An arginine on a helix of the target marks one side of the binding site, within reach of both a helix and a strand of the binder. The target is the tetrapyrrole biosynthesis uroporphyrinogen III synthase domain-containing protein of a Dehalococcoidia bacterium, possibly just one domain of it, and the binder is a 67-residue minibinder. Every structure here and every effect on binding comes from computation, not experiment.

Target sequence: MLRVILVAGPQDDQLETVAEALASTPLTAVYMPRSMMPAAQAIADRHTMRATPSDQLYAGATAIDVVRGLAEHEEGTVAIVAAPSVVREVIVHALDAPVPPERLALEPGSIAEVEVRTDAPWTVNRINDACHLA

Starting binder: MKIDFEPGKTIEIPVEHPNDVYKNLLLNDFTITFVGENVFVAKSPDEKLLIKYEIIGDTLRLEIHEA

Folding the sequences together gives this model.
């Protein structure tokens, strides 16, 4: 089982606030599409690591494939920074329900959390957690 | 299934998976605006609700509050 922290693409003035919100969460890796590198590296710096780019994270369908592939080879907790539309598609896939993505409110810089399994249904633990942005 | 989400009420319904909480709300035309530990916030055009939930075996217990 892999815990995936999904960070909806933060605005430039939210980078340090988001990084601080995740500073006490043990992370084994941080992933992002290259356009999100500053946000992802701000998080990774608090964990003394380098963020790992993956351009498959630009689109929801390929992002779902990335998440599934990570769960086959990794355990613990990872962070993924991606556009809000990509984060929505991952959450909708985890819910396995006929839900249009706009039925999920997501603020820039908000945190979602999914438990990803290779041979069992995924569990959604958080959606649109913006307590750190208040 | 249609559930009447009235503030002040406690509702018990069957569930098989934790995600069924979110599915039941969405089937009742709510937008999910927040999900956290044992609580979520949802809205419709007429109201905003804070809903505390607990899964007891195969039963979902919802406590409906006006947010």
């Amino acid at each position: 089982m892999l815990r995936v922290i999904l960070v909806a693409g933060p605005q430039d003035d939210q980078l340090e606030t988001v990084a601080e919100a995740l500073a006490s969460t043990p992370l084994t890796a941080v992933y992002m599409p290259r356009s999100m590198m500053p946000a992802a590296q701000a998080i990774a710096d608090r964990h003394t690591m380098r963020a790992t780019p993956s351009d498959q994270l630009y689109a929801g369908a390929t992002a779902i494939d990335v998440v599934r592939g990570l769960a086959e080879h990794e355990e613990g907790t990872v962070a993924i920074v991606a556009a809000p539309s990509v984060v929505r598609e991952v959450i909708v896939h985890a819910l396995d329900a006929p839900v249009p993505p706009e039925r999920l409110a997501l603020e820039p810089g908000s945190i979602a959390e999914v438990e990803v399994r290779t041979d069992a249904p995924w569990t959604v633990n958080r959606i649109n957690d913006a307590c750190h942005l208040a | 299934m249609k559930i009447d989400f009235e503030p002040g009420k406690t509702i018990e319904i069957p569930v098989e998976h934790p995600n069924d909480v979110y599915k039941n709300l969405l089937l009742n035309d709510f937008t999910i605006t927040f999900v956290g530990e044992n609580v979520f916030v949802a809205k419709s055009p007429d109201e905003k609700l804070l809903i505390k939930y607990e899964i007891i075996g195969d039963t979902l217990r919802l406590e409906i509050h006006e947010a």

On the binder's first helix, Asn19, Tyr22 and Lys23 hydrogen-bond to the target backbone around Leu95 and Val124, while Leu26 rests against target Val99 and that arginine, Arg103. The binder's second strand, Thr31 to Val35, runs along target Arg103 to Ala105 and Arg126 to Asp129.

Step 1 changes Phe34 to Asn and Val35 to Thr on the binder's second strand. Phe34 lies against target Asp129, and Val35 contacts target Arg126 and Ile127, pairing backbones with the latter. Swap in both and the design ends up a weaker predicted binder. The variant cannot be placed reliably on the target. Lost nonpolar surface is a plausible cause, though neither substitution is tested alone.

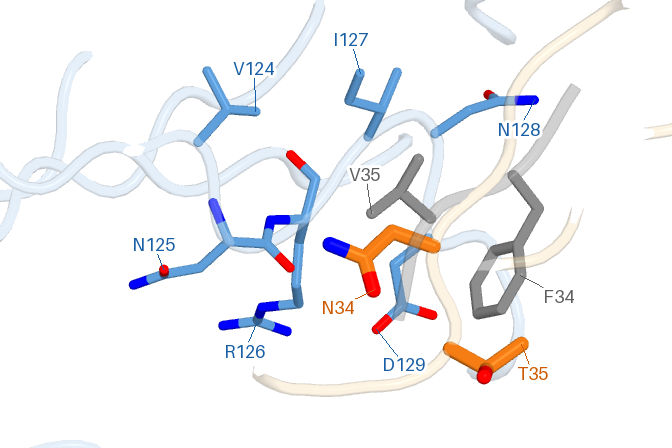
Phe34 to Asn and Val35 to Thr, overlaid on the earlier pose, with old side chains gray, new ones orange and target Val124 to Asp129 blue. Only one of the repeated predictions is pictured each time, with dashes for its possible hydrogen bonds; the discussion ignores those that don't recur across predictions.

Step 2 changes binder Pro18, which grazes target Thr123, to Lys. With Lys18 in place, predicted binding is stronger than for the starting design. The lysine brushes target Val124 and Asn125, and binder Phe34 gains contact with target Asn128. Such light contacts explain little, but a flexible polar residue may let the helix settle better. This variant becomes the working design.

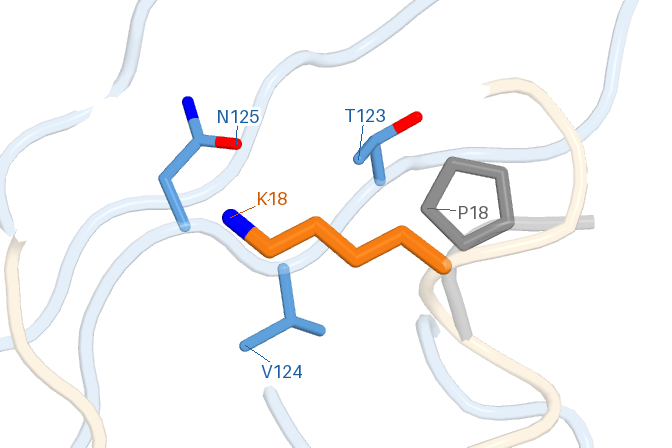
Pro18 to Lys, with target Thr123, Val124 and Asn125.

Step 3 changes binder Asp4 to Pro in a loop and Leu27 to Val in the first helix, neither residue being in steady contact with the target. Judged against the working design, the pair confers essentially no change in predicted binding. The new residues also lack steady contacts, although binder Tyr22 now meets target Ile127 and binder Lys23 meets target Ala97. Neither substitution is kept.

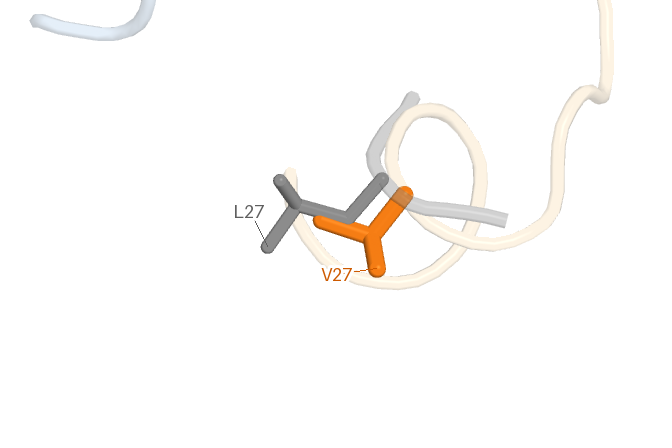
Leu27 to Val, with no target residue near enough to draw.

Step 4 changes binder Asn19 to Leu and Thr31 to Trp. Asn19 hydrogen-bonds to the backbone of target Ala94, Trp122 and Val124, and Thr31 leans on target Arg103. If these are introduced, binding is expected to weaken greatly. No dependable bound arrangement emerges. A leucine side chain cannot replace the amide's hydrogen bonds, but the bulky tryptophan may also contribute.

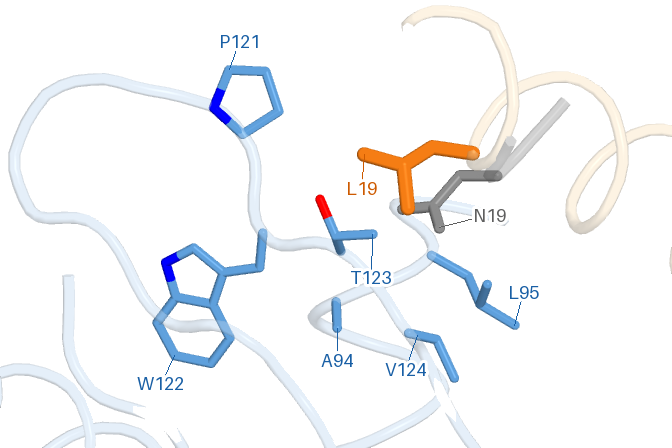
Asn19 to Leu, overlaid on the earlier pose, with target Ala94, Leu95 and Pro121 to Val124.

Step 5 pairs Asn19 to Leu with Leu26 to Tyr, farther along the binder helix. Leu26 sits against target Val99 and Arg103, and its backbone hydrogen-bonds to the arginine. The variant's predicted affinity decreases sharply, and its position on the target is uncertain. Suspicion falls on the Asn19 substitution shared with step 4, though tyrosine could also crowd the space that Leu26 fills.

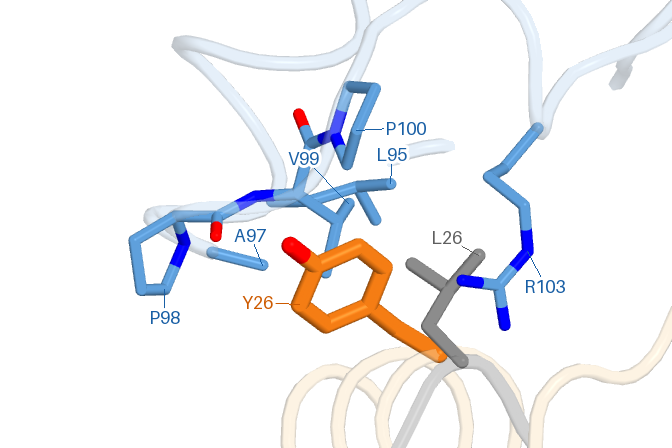
Leu26 to Tyr, overlaid on the earlier pose, with target Leu95, Val99, Arg103 and their neighbors.

Step 6 changes Thr31 to Ile and Val35 to Thr in the binder strand. Thr31 touches target Arg103, and Val35 touches target Arg126 and Ile127. Computed affinity following these substitutions turns out lower, with no trustworthy contacts to inspect. Both variants carrying Thr35 have now lost ground, hinting that a hydroxyl suits this spot less than a methyl, but each has a second substitution.

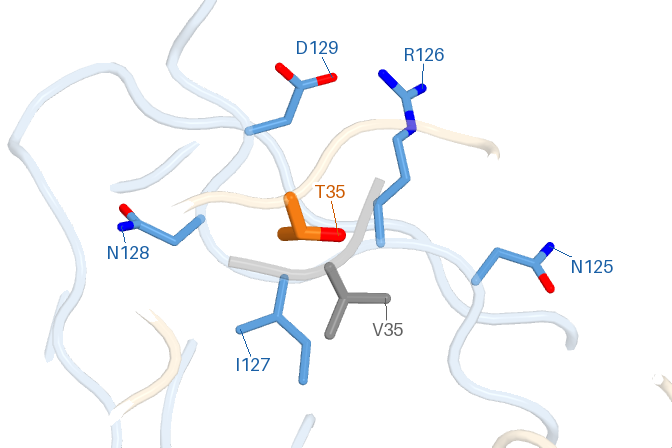
Val35 to Thr, with target Asn125 to Asp129.

Step 7 changes binder Leu26, beside target Val99 and Arg103, to Ile, and binder Thr33 to Val. Thr33 contacts target Ala105 and hydrogen-bonds through its backbone to target Asn128. Swap these in and the design ends up a far weaker predicted binder, with no settled placement. Isoleucine branches closer to the backbone and may fit the helix poorly, while valine removes a hydroxyl. Either could matter.

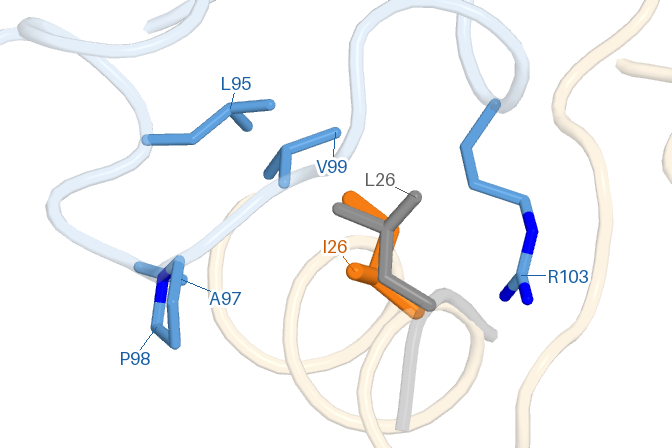
Leu26 to Ile, with target Leu95, Ala97, Pro98, Val99 and Arg103.

Step 8 changes Asp29, a binder loop residue in light contact with target Arg103, to Glu. With Glu29 in place, modelled binding is much weaker than for the working design, and the complex is poorly defined. The charge is unchanged, so geometry is the likelier issue. The shorter aspartate may shape the loop or hold its carboxylate at a better distance from the arginine.

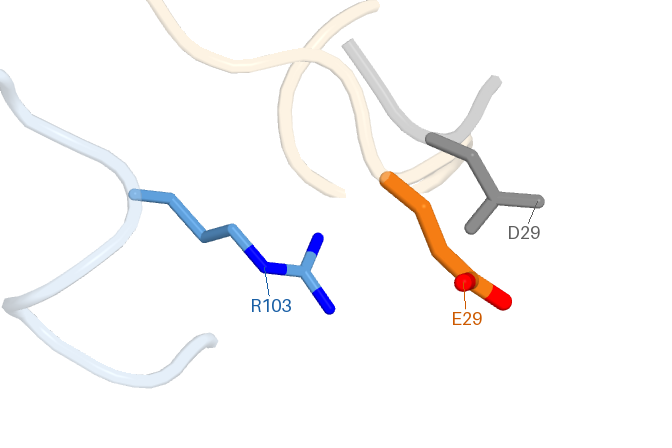
Asp29 to Glu, with target Arg103.

Step 9 changes His17 to Tyr, just ahead of the binder's first helix, where the histidine has no lasting target contact. Judged against the working design, this confers greatly diminished predicted binding. The variant has no reliable docked position, and direct contacts do not explain the loss.

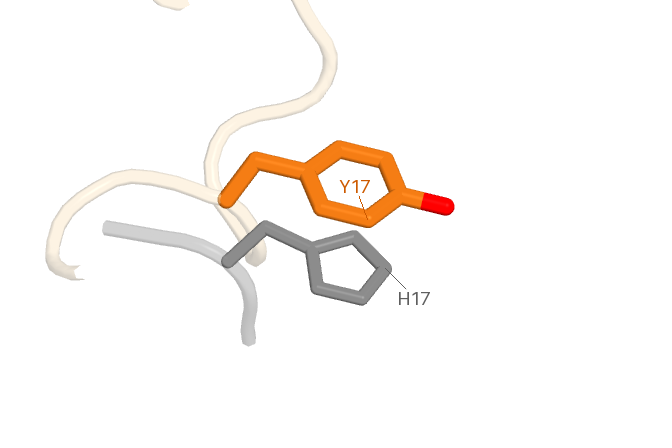
His17 to Tyr, with no target residue within drawing range.

Step 10 changes binder Lys18, which skims target Val124 and Asn125, to Leu. If leucine is introduced, binding is predicted to weaken. Its contacts cannot be assigned with confidence. Lysine now outperforms both proline and leucine, which suggests that this edge of the site prefers a side chain with a polar tip.

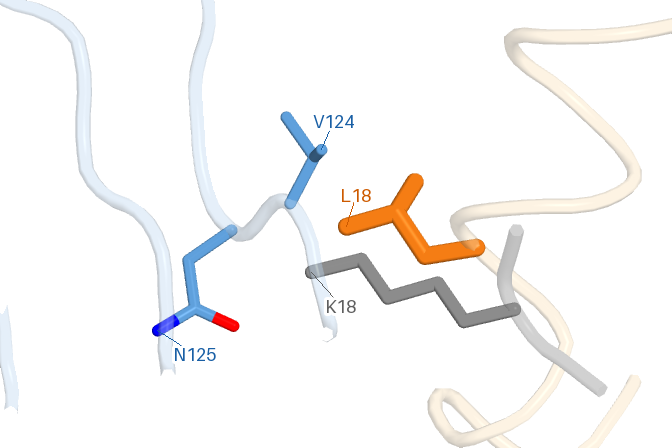
Lys18 to Leu, with target Val124 and Asn125.

Step 11 changes Lys23 to Gly in the binder helix, where the lysine lightly touches target Leu95, Asp96 and Ala97. The Gly23 variant's computed affinity decreases steeply, and no clear binding mode remains. Glycine tends to destabilize helices, so it may unsettle neighboring interface residues as well as remove the lysine's own contacts.

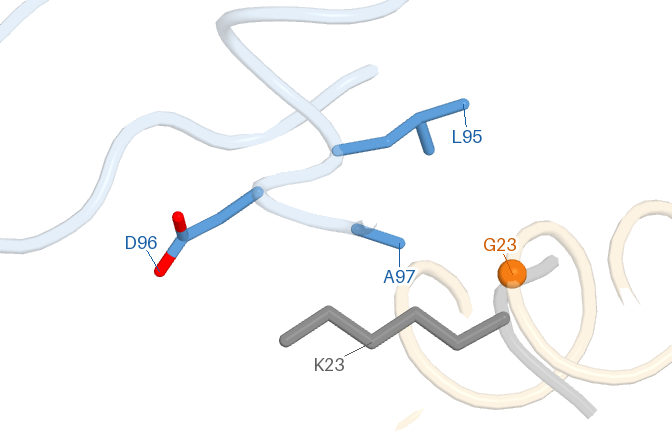
Lys23 to Gly, with target Leu95, Asp96 and Ala97.

Step 12 changes binder Asn19 to Tyr and Asp29 to Gln. The first bonds to the target backbone at Ala94, Trp122 and Val124, and the second just reaches target Arg103. Predicted affinity following the pair turns out far lower, with the placement unresolved. A ring probably cannot fit where the small amide does, and glutamine both lengthens and neutralizes residue 29. Their effects cannot be separated.

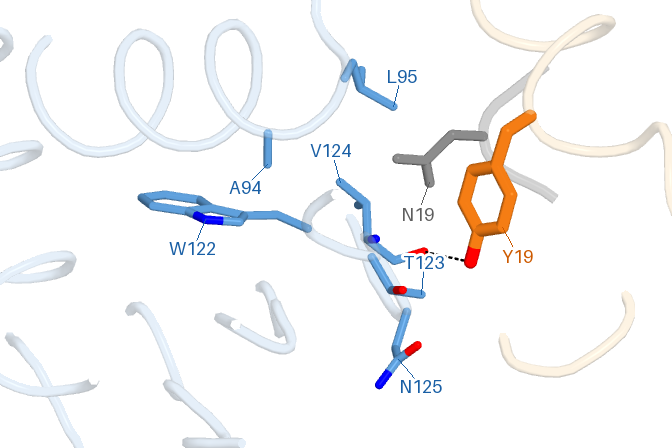
Asn19 to Tyr, with target Ala94, Leu95 and Trp122 to Asn125.

Step 13 combines binder Lys23 to His with Asp29 to Gln. The old residues make glancing contact with target Leu95 to Ala97 and with target Arg103, respectively. Swap in both and the design ends up a much weaker binder in the prediction, without a credible bound geometry. This agrees with the sensitivity of both positions in steps 8 and 11, but singles out neither.

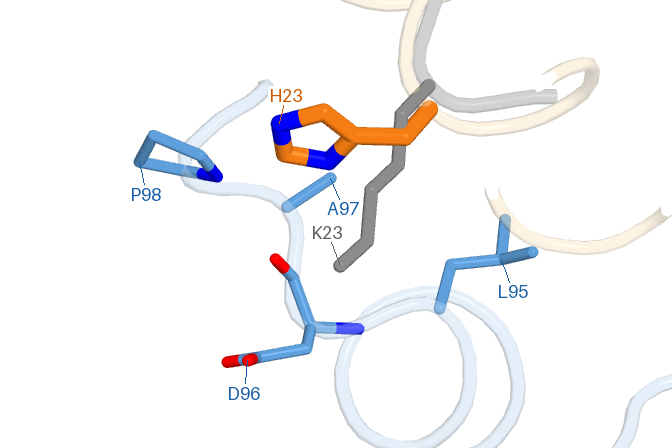
Lys23 to His, with target Leu95 to Pro98.

Step 14 changes only binder Leu26, nestled against target Val99 and Arg103, to Thr. With Thr26 in place, predicted binding is weaker than for the working design. The new contacts are uncertain. A short, polar, branched side chain probably covers the valine and the arginine's nonpolar stem less well than leucine does.

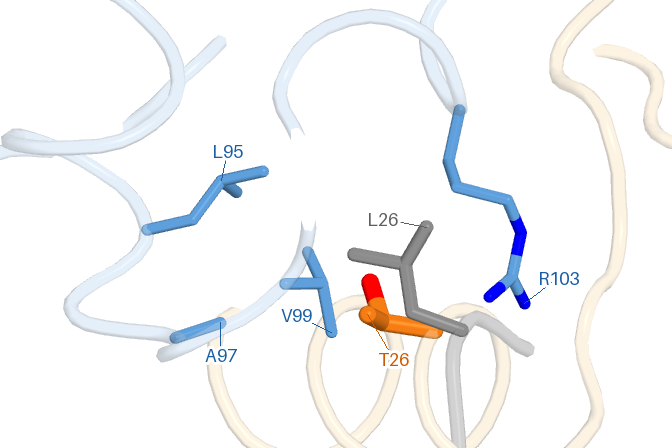
Leu26 to Thr, overlaid on the earlier pose, with target Leu95, Ala97, Val99 and Arg103.

Step 15 changes binder Asp29, at the fringe of target Arg103, to Gly. Judged against the working design, glycine confers diminished computed binding and leaves the docking ambiguous. The loss is smaller than with glutamate, so a misplaced side chain may cost more here than a missing one.

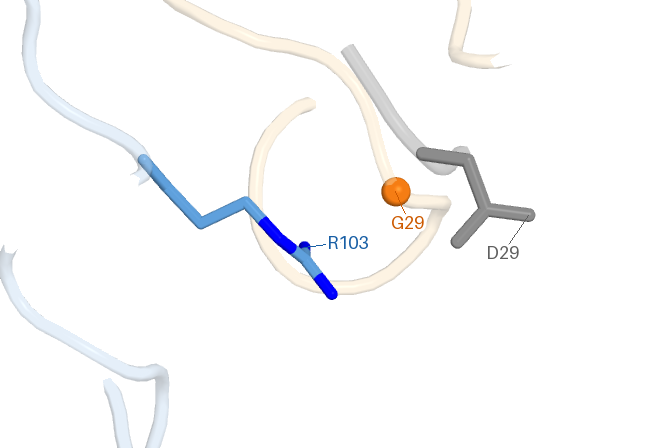
Asp29 to Gly, with target Arg103.

Step 16 changes binder Asn19 to Trp and Tyr53 to Leu. Asn19 bridges the backbone of target Ala94, Trp122 and Val124, while Tyr53, on the fourth strand, grazes target Asn125. If both are introduced, binding is expected to weaken severely. No convincing complex results. Every replacement of Asn19 has come with a large loss, consistent with a need for its amide, though always alongside another substitution.

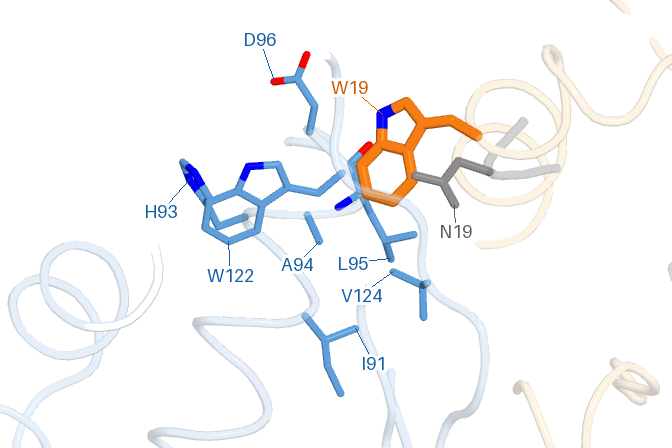
Asn19 to Trp, overlaid on the earlier pose, with target residues including Ala94, Leu95, Trp122 and Val124.

Step 17 changes binder Tyr22 to Phe and Asp46 to Glu. Tyr22 lies against target Leu95 and Val124 and hydrogen-bonds to the Val124 backbone, whereas Asp46 is a loop residue without steady target contact. The variant's predicted affinity increases greatly. Phe22 sits against target Val124 and Ile127, and Glu46 makes no lasting contact. Binder Lys18 gains a hydrogen bond to target Asn125, and binder Lys23 settles onto target Leu95 and Ala97. In exchange, binder Thr31 leaves target Arg103, and binder Ile32 loses its backbone bond to that arginine and its contact with target Leu104.

Removing the hydroxyl may free the ring to fit a nonpolar patch and shift the binder, although a contribution from Glu46 is not excluded. Both substitutions join Lys18 in the working design.

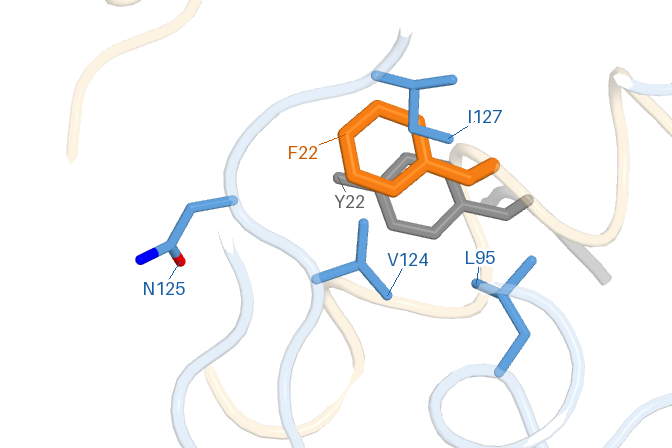
Tyr22 to Phe, with target Leu95, Val124, Asn125 and Ile127.

Step 18 changes Pro45, a binder loop residue with no persistent target contact, to Asp. Modelled affinity following this substitution turns out about the same. The aspartate does not engage the target either, which probably explains the tolerance. The working design keeps Pro45.

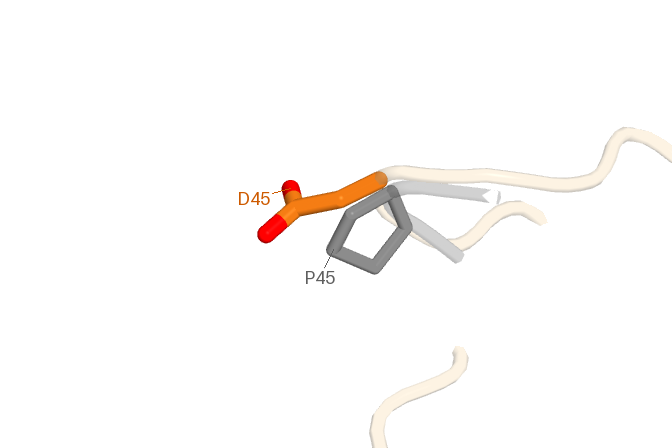
Pro45 to Asp, with no target residue near enough to show.

Step 19 changes Thr10, on the binder's first strand and off the interface, to Ile. Swap it in and the variant is predicted to bind much like the working design. Ile10 has no steady partner on the target, and binder Leu27 loses contact with target Pro98 at no evident cost. The substitution is not kept.

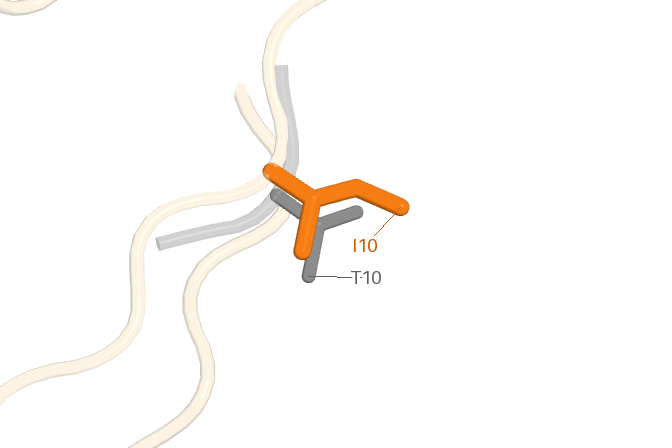
Thr10 to Ile, with no target residue close enough to appear.

The best design overall comes from step 17 and carries Pro18 to Lys, Tyr22 to Phe and Asp46 to Glu. It is predicted to bind far better than the start, with a confidently modelled interface.

Final binder: MKIDFEPGKTIEIPVEHKNDVFKNLLLNDFTITFVGENVFVAKSPEEKLLIKYEIIGDTLRLEIHEA

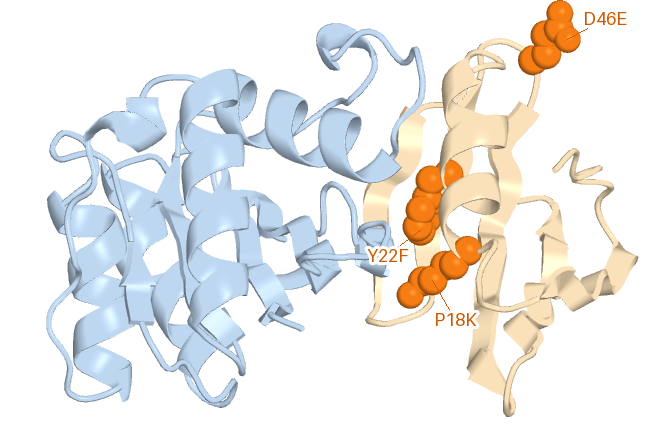
The whole final complex, with the target pale blue, the binder pale orange and the side chains that differ from the start as orange spheres.

For this target, the predictions favor a helix that combines precise hydrogen bonding with nonpolar contact. Binder position 19 suits a small amide that reaches the backbone of target Ala94, Trp122 and Val124. Position 22 does best with phenylalanine against target Val124 and Ile127, a result seen only together with Glu46, and position 26 with leucine against target Val99, Arg103 and Leu104. Lysine is favored at 18, where it bonds to target Asn125, and at 23, where it lies along target Leu95 and Ala97.

Beyond the helix, the predictions favor aspartate at binder position 29, which forms a salt bridge with target Arg103 in the final model. They also favor leaving the second strand intact: binder Ile32 and Phe34 meet target Ile127, binder Thr33 bonds to target Asn128, and Phe34 pairs its backbone with both of those target residues. The clearest things to avoid in the binder are tyrosine at 17, leucine at 18, glycine at 23, threonine at 26, and glutamate or glycine at 29. Paired substitutions also argue against leucine or aromatics at 19 and more polar residues at 34 and 35. The substitutions tried at 4, 10, 27 and 45 make little predicted difference.